# Side-chain changes in a nanobody directed at a Treponema RusA-like endonuclease

Target sequence: MNYIFTLRGEVPAKKNNRQTLPNKKTIPSKNYQKWHEMALFSLIFQRKSQKLEKPLNQELHIEITLTHGDFRRRDGDNATSSILDTLMDSNIIEDDTWHFCRKITVENLYKKNEPSCTIRITDYK

Starting nanobody (VHH) sequence: DVQLQESGGGSVQAGGSLTLSCTASGLISSRYILGWYRQAPGKERELIATILSKSRAMYKDSVQGRFIITRDNTGDNTKSTVTLQMNRLKPEDTAVYYCNTLGRRNYPETWGQGTRVTVSS

Modelled complex:
């Protein structure tokens, strides 16, 4: 099988700049929450348009191509957890543990002022 | 459980307009994503519009610019009204139109019964 998803914008790290609430719990940044809401909505629209009705529950290869809009310093795997969590929340994949996500490939590219993300999901073999 | 009821279907001449309505009731929250599907005779059901909030909607290319989806929730999250305003209708828009809660983690998919739209040339 082969599914392709696209997202516009720079993918933020889920764990960066976390907020501490008055009850001392932490939550993701406002920037991440805004991105996550829009990414989730877009991914659900895309999966339904591609007739992906149930979360993928086999062993997967997930290829993430991140296009950065600037040269700011970021860890090369910085966005991976953001993408995997949002794939689960949108019912594209059932689980992100190593038993399902057998191979994760991240490629970092650059296009000035045009950040984006492409996600290709194929069977792991 | 969420329950969906459509209304507003009917017959219209090409170039005309029609407004579909869907009442979603039960434990409806802003986390549900609502949308419209259609099924033309002999075709598979297709997603044409989705809405998360008043300002957050997406459309299939074939209806972009002609159809407008809107959503209004009651303050206690027990009802949502979703409207599909269909303008510049074409014969190929003839279909049964279904209201739907698109599935996401912890918010399962639910379908309405459908409402028929016929566009005459």
């Amino acid at each position: 099988m082969n599914y392709i998803f696209t997202l516009r914008g720079e993918v933020p790290a889920k764990k960066n700049n976390r907020q501490t609430l008055p009850n001392k719990k932490t939550i993701p940044s406002k920037n991440y929450q805004k991105w996550h809401e829009m990414a989730l909505f877009s991914l659900i629209f895309q999966r339904k348009s591609q007739k992906l009705e149930k979360p993928l529950n086999q062993e997967l290869h997930i290829e993430i191509t991140l296009t950065h809009g600037d040269f700011r310093r970021r860890d090369g795997d910085n966005a991976t957890s953001s993408i995997l969590d949002t794939l689960m929340d949108s019912n594209i994949i059932e689980d992100d543990t190593w038993h399902f996500c057998r191979k994760i490939t991240v490629e970092n590219l650059y296009k000035k002022n045009e950040p984006s993300c492409t996600i290709r999901i194929t069977d792991y073999k | 459980d969420v329950q969906l009821q459509e209304s507003g279907g009917g017959s219209v001449q090409a170039g005309g307009s029609l407004t579909l309505s869907c009442t979603a009731s039960g434990l409806i929250s802003s986390r549900y994503i609502l949308g419209w599907y259609r099924q033309a005779p002999g075709k598979e059901r297709e997603l044409i519009a989705t809405i998360l909030s008043k300002s957050r909607a997406m459309y299939k290319d074939s209806v972009q610019g002609r159809f407008i989806i809107t959503r209004d929730n009651t303050g206690d999250n027990t009802k949502s009204t979703v409207t599909l305003q269909m303008n510049r209708l074409k014969p190929e828009d003839t279909a049964v139109y279904y209201c739907n809660t698109l599935g996401r983690r912890n918010y399962p998919e639910t379908w309405g019964q459908g409402t028929r739209v016929t566009v005459s040339s």

The target is a Holliday junction resolvase RusA-like endonuclease from Treponema. Its mostly helical site combines the hydrophobic Leu40, Phe41, Ile44 and Phe45 with polar and charged residues, including Arg47, Lys48, Lys51 and the stretch from Asp89 to Asn91. Residues are numbered sequentially along each chain, without an antibody numbering scheme.

All structures and effects on binding are computed, and none has been checked by experiment. Each variant is compared with the parent sequence, the best design up to that point, and its changes are carried forward only where stated.

## CDR3 and CDR2 along the target helix

The L102Q change puts an amide in place of a CDR3 leucine that rests against target Ile44 and Lys48. The variant is predicted to bind worse. Gln102 still meets Ile44 but loses Lys48, which suggests that leucine better fits the surface formed by Ile44 and the hydrocarbon part of the lysine.

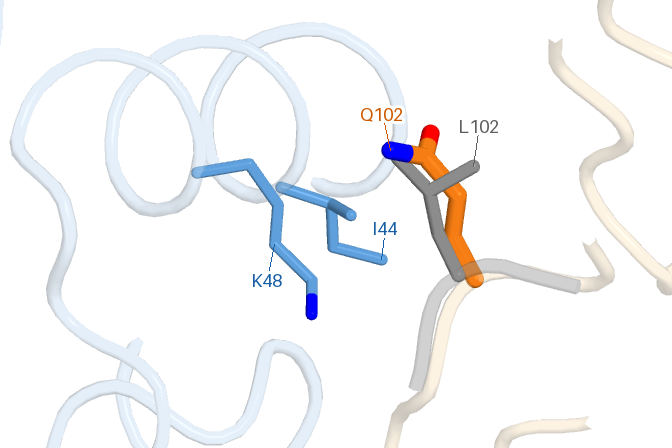
L102Q beside target Ile44 and Lys48, with the old side chain in gray, the new one in orange and target residues in blue. Here and below, any dashes link polar atoms that lie close in one sampled model; the text counts only contacts that most of the models share.

In CDR2, R56G removes an arginine side chain that contacts target Met38. This is predicted to be neutral. Gly56 only grazes target Phe41, while binder Arg105 gains a backbone hydrogen bond to target Asn91. The arginine appears to offer little net benefit.

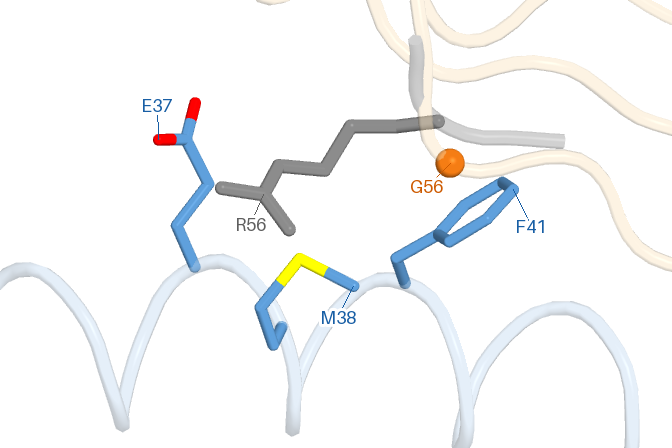
R56G with target Glu37, Met38 and Phe41.

L102I replaces the leucine lying against target Ile44 and Lys48 with its isomer, and the modelled interface deteriorates. Ile102 touches both of the same residues, so the contacts do not explain the result. Branching closer to the backbone may suit this loop position less well.

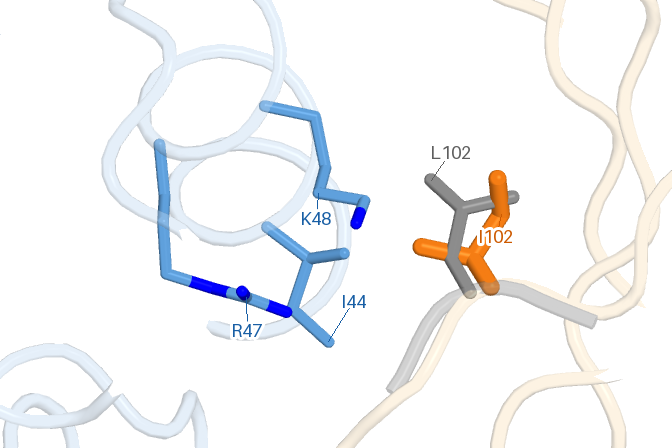
L102I with target Ile44, Arg47 and Lys48.

Y59F removes the hydroxyl from a CDR2 tyrosine in marginal contact with target Phe45. The change is predicted to be tolerated, with no clear gain. Phe59 is just as peripheral, and binder Leu102 acquires a backbone hydrogen bond to target Arg47. The hydroxyl seems dispensable.

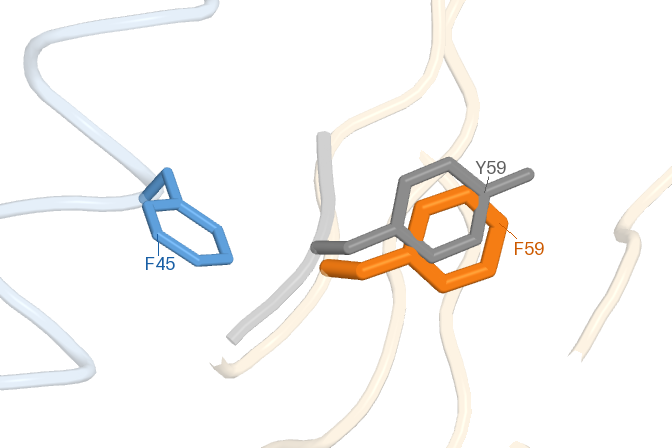
Y59F with target Phe45.

R56L and M58Q together alter the CDR2 arginine on target Met38 and the methionine spanning target Phe41, Ser42 and Phe45. This variant is predicted to bind better and becomes the parent sequence. Leu56 lies against Phe41, while Gln58 retains Phe41 and Phe45 and hydrogen bonds to the Phe41 backbone. Binder Arg105 gains a backbone hydrogen bond to target Asn91, and binder Arg104 loses contact with target Ile44. Added nonpolar cover for the Phe41 ring may help, but the effects of the two changes cannot be separated.

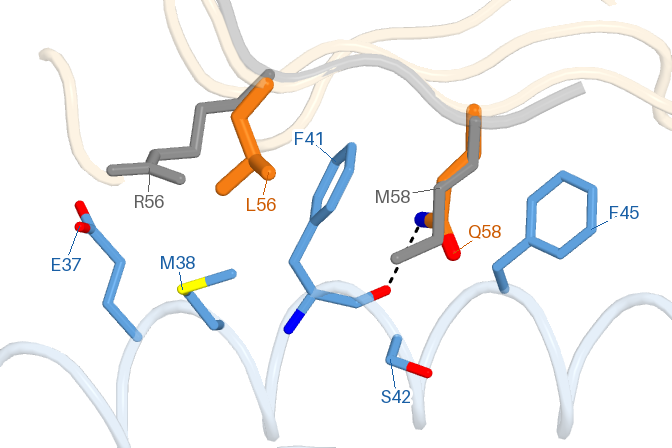
R56L and M58Q with target Glu37, Met38, Phe41, Ser42 and Phe45.

L52F enlarges a CDR2 leucine touching target Phe41, and the accompanying Y59D puts an acid in place of the tyrosine that skirts target Phe45. The pair is computed to be unfavorable. Phe52 contacts target Glu37 and Phe41, and Asp59 stays peripheral. Binder Leu56, Lys60 and Arg104 pick up contacts with target Glu37, Phe45 and Ile44, respectively. However, the hydrogen bonds from the binder Arg45 backbone to target Lys51 and from binder Gln58 to Phe41 disappear. Either the bulk or the charge could be shifting the fit.

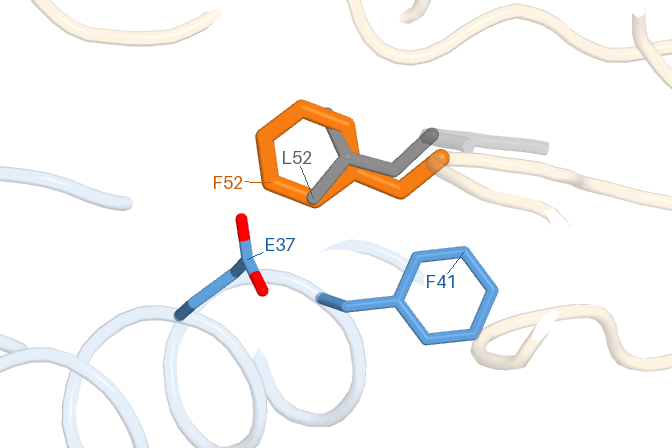
L52F with target Glu37 and Phe41.

## The CDR3 backbone near target Arg47

G103Y adds a large ring to a CDR3 glycine that forms a backbone hydrogen bond with target Arg47. The change is predicted to be strongly deleterious. Tyr103 leans on target Asn91, and both the Arg47 bond and the bond from binder Arg105 to Asn91 are lost. The loop probably depends on the small size or backbone freedom of glycine.

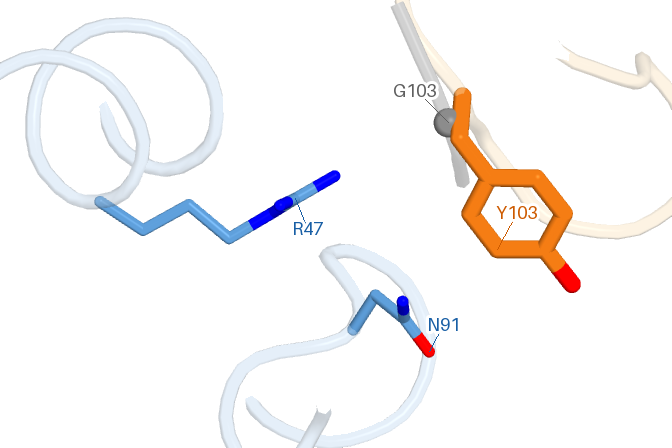
G103Y with target Arg47 and Asn91.

## CDR2 around target Phe41 and Phe45

A57T changes a CDR2 alanine that makes only glancing contact with target Phe41. The modelled interface improves, and Thr57 enters the parent sequence. Threonine is no more engaged with Phe41, and binder Gln58 loses its hydrogen bond to that residue's backbone. The contacts leave the gain unexplained, although a β-branched residue might steady the local backbone.

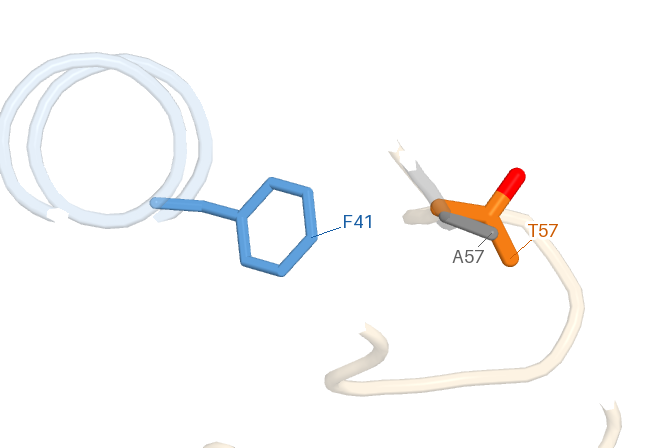
A57T with target Phe41.

Q58L makes the side chain resting on target Phe41 and Phe45 nonpolar. Its predicted effect is neutral, so Gln58 stays. Leu58 meets the same rings, implying that covering them matters more than having an amide here.

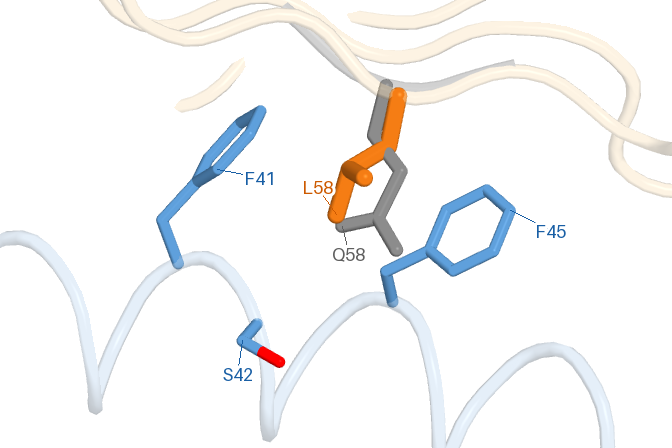
Q58L with target Phe41, Ser42 and Phe45.

## CDR3 near target Leu40 and Ile44

R104Y replaces a CDR3 arginine that contacts target Leu40. The change is predicted to be advantageous and is carried forward. Tyr104 keeps Leu40 and also reaches target Ile44 and Ser90. A broad, uncharged ring plausibly covers this largely nonpolar patch better than a flexible, charged chain.

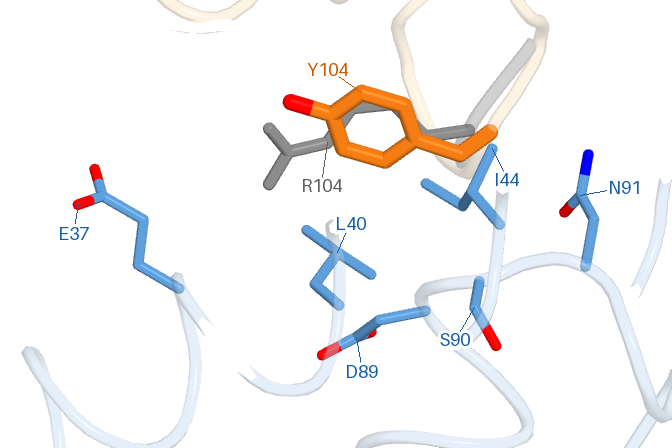
R104Y with target Glu37, Leu40, Ile44, Asp89, Ser90 and Asn91.

Y104S shortens this tyrosine, removing the ring from target Leu40, Ile44 and Ser90, and is combined with L102I at the contact with target Ile44 and Lys48. The variant is predicted to bind far worse. Ile102 retains both partners, but Ser104 only brushes target Ile44, Asp89 and Asn91. L102I is already unfavorable alone, and uncovering the patch probably adds to the penalty.

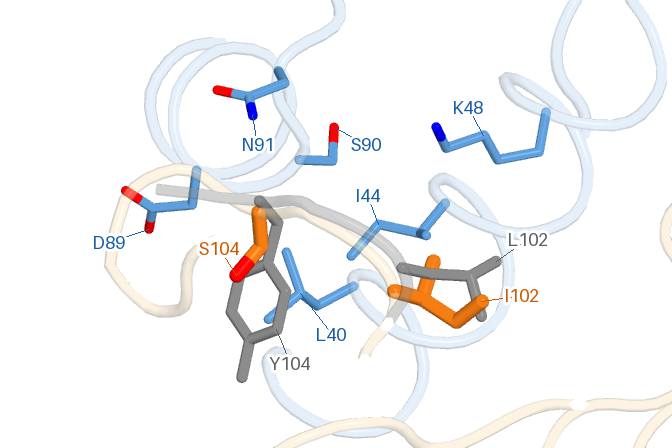
L102I and Y104S with target Leu40, Ile44, Lys48, Asp89, Ser90 and Asn91.

Y104F takes only the hydroxyl from the tyrosine on target Leu40, Ile44 and Ser90. Predicted binding is essentially unchanged, and the parent sequence keeps Tyr104. Phe104 preserves these contacts, which points to the ring as the useful feature.

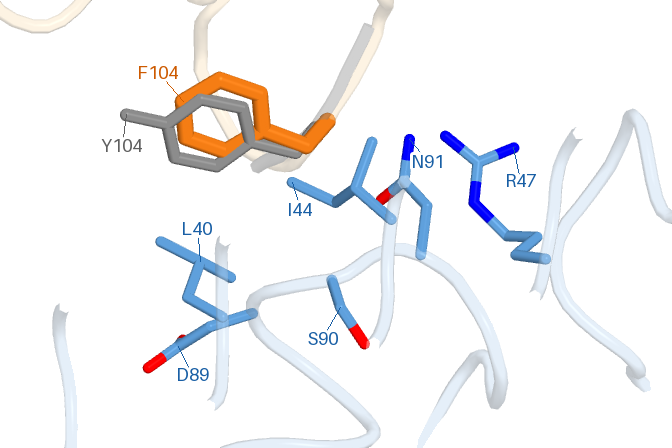
Y104F with target Leu40, Ile44, Arg47, Asp89, Ser90 and Asn91.

## The CDR loops around target Phe41 and Arg47

In CDR1, I33L moves the branch point of an isoleucine that sits against target Phe41. The change is computed to be unfavorable. Leu33 touches target Ile44 as well as Phe41, so no lost contact accounts for the decline. Isoleucine may better fit the space or support the local backbone.

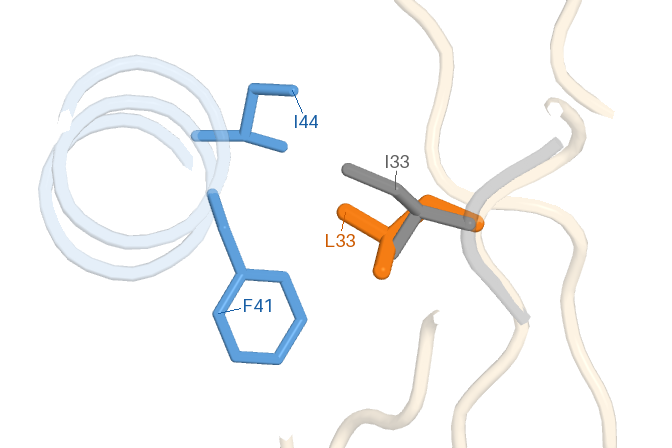
I33L with target Phe41 and Ile44.

T57P and Q58N change the CDR2 threonine at the fringe of target Phe41 and the glutamine covering target Phe41 and Phe45. The modelled interface deteriorates sharply. Pro57 remains marginal and Asn58 contacts both rings, while binder Leu56 loses a contact with target Glu37 and binder Arg105 gains one with target Met88. Proline may distort the CDR2 backbone, though the shorter amide could also contribute.

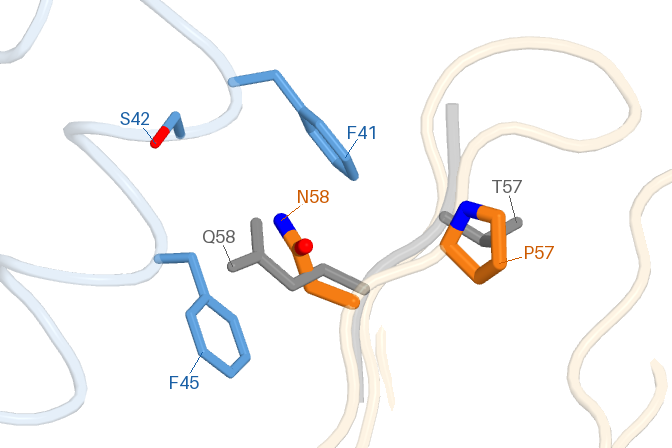
T57P and Q58N with target Phe41, Ser42 and Phe45.

I33P, at the CDR1 contact with target Phe41, is paired with G103Y, at the CDR3 backbone bond to target Arg47. The combination is predicted to be severely damaging. Pro33 loses Phe41 and scarcely reaches target Ile44. Tyr103 contacts target Asn91 while keeping the Arg47 bond, and binder Tyr37 gains a hydrogen bond to target Lys48. Tyrosine therefore need not break the Arg47 bond. Its bulk and the lost Phe41 contact may both be costly.

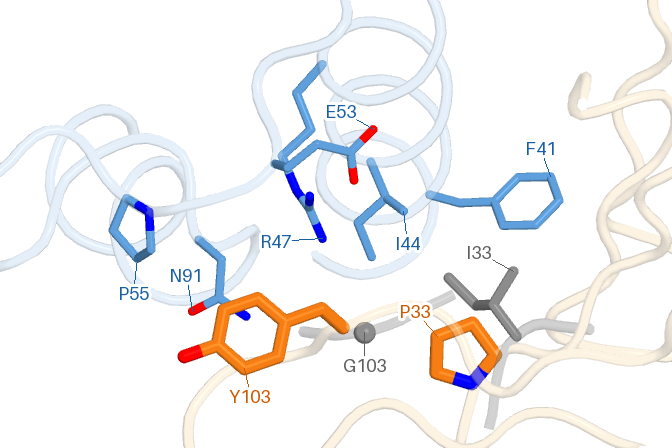
I33P and G103Y with target Phe41, Ile44, Arg47, Glu53, Pro55 and Asn91.

I51L alters a CDR2 isoleucine that has minimal contact with target Phe41. The variant is predicted to bind worse. Leu51 is equally peripheral, so the cause may lie in the nanobody's own packing rather than in contact with the target.

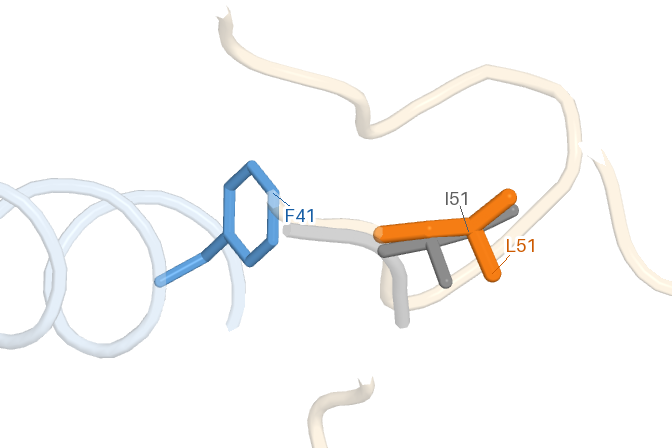
I51L with target Phe41.

## The interface as a whole

The best design carries R56L, A57T, M58Q and R104Y. It is predicted to bind far better than the starting nanobody, and its interface is modelled with confidence.

Final sequence: DVQLQESGGGSVQAGGSLTLSCTASGLISSRYILGWYRQAPGKERELIATILSKSLTQYKDSVQGRFIITRDNTGDNTKSTVTLQMNRLKPEDTAVYYCNTLGYRNYPETWGQGTRVTVSS

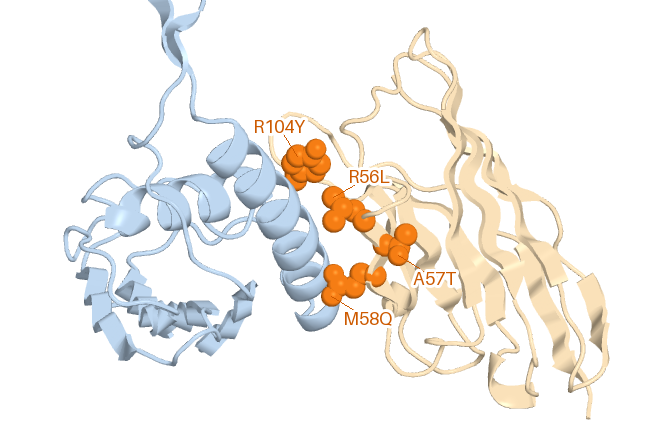
The final complex, with the target in pale blue, the binder in pale orange and side chains that differ from the start as orange spheres.

The predictions favor a binder that surrounds target Phe41 and Phe45 with uncharged, mostly aliphatic side chains. Binder Ile33, Leu47, Thr50, Leu52 and Leu56 provide this surface, together with glutamine or leucine at position 58. Threonine is favored over alanine at position 57 despite little direct contact. In CDR3, the models prefer leucine at 102 against target Ile44 and Lys48, glycine at 103 beside target Arg47, and tyrosine or phenylalanine at 104 over target Leu40, Ile44 and Ser90.

Polar contacts complete the modelled interface, although no variant tests these positions directly. Binder Arg105 forms a salt bridge and a backbone hydrogen bond with target Asp89. Binder Glu109 pairs with target Lys48 while lying near the like-charged target Glu53. In the binder framework, Glu44 and the Arg45 backbone engage target Lys51.

The predictions argue against a bulky residue at binder position 103 and against exchanging leucine and isoleucine at 33, 51 or 102. Proline at 33 or 57, Phe52, Asn58, Asp59 and Ser104 also warrant caution, though each appears only alongside another change. Overall, the models appear to favor side chains of the right shape over those that simply touch more of the target.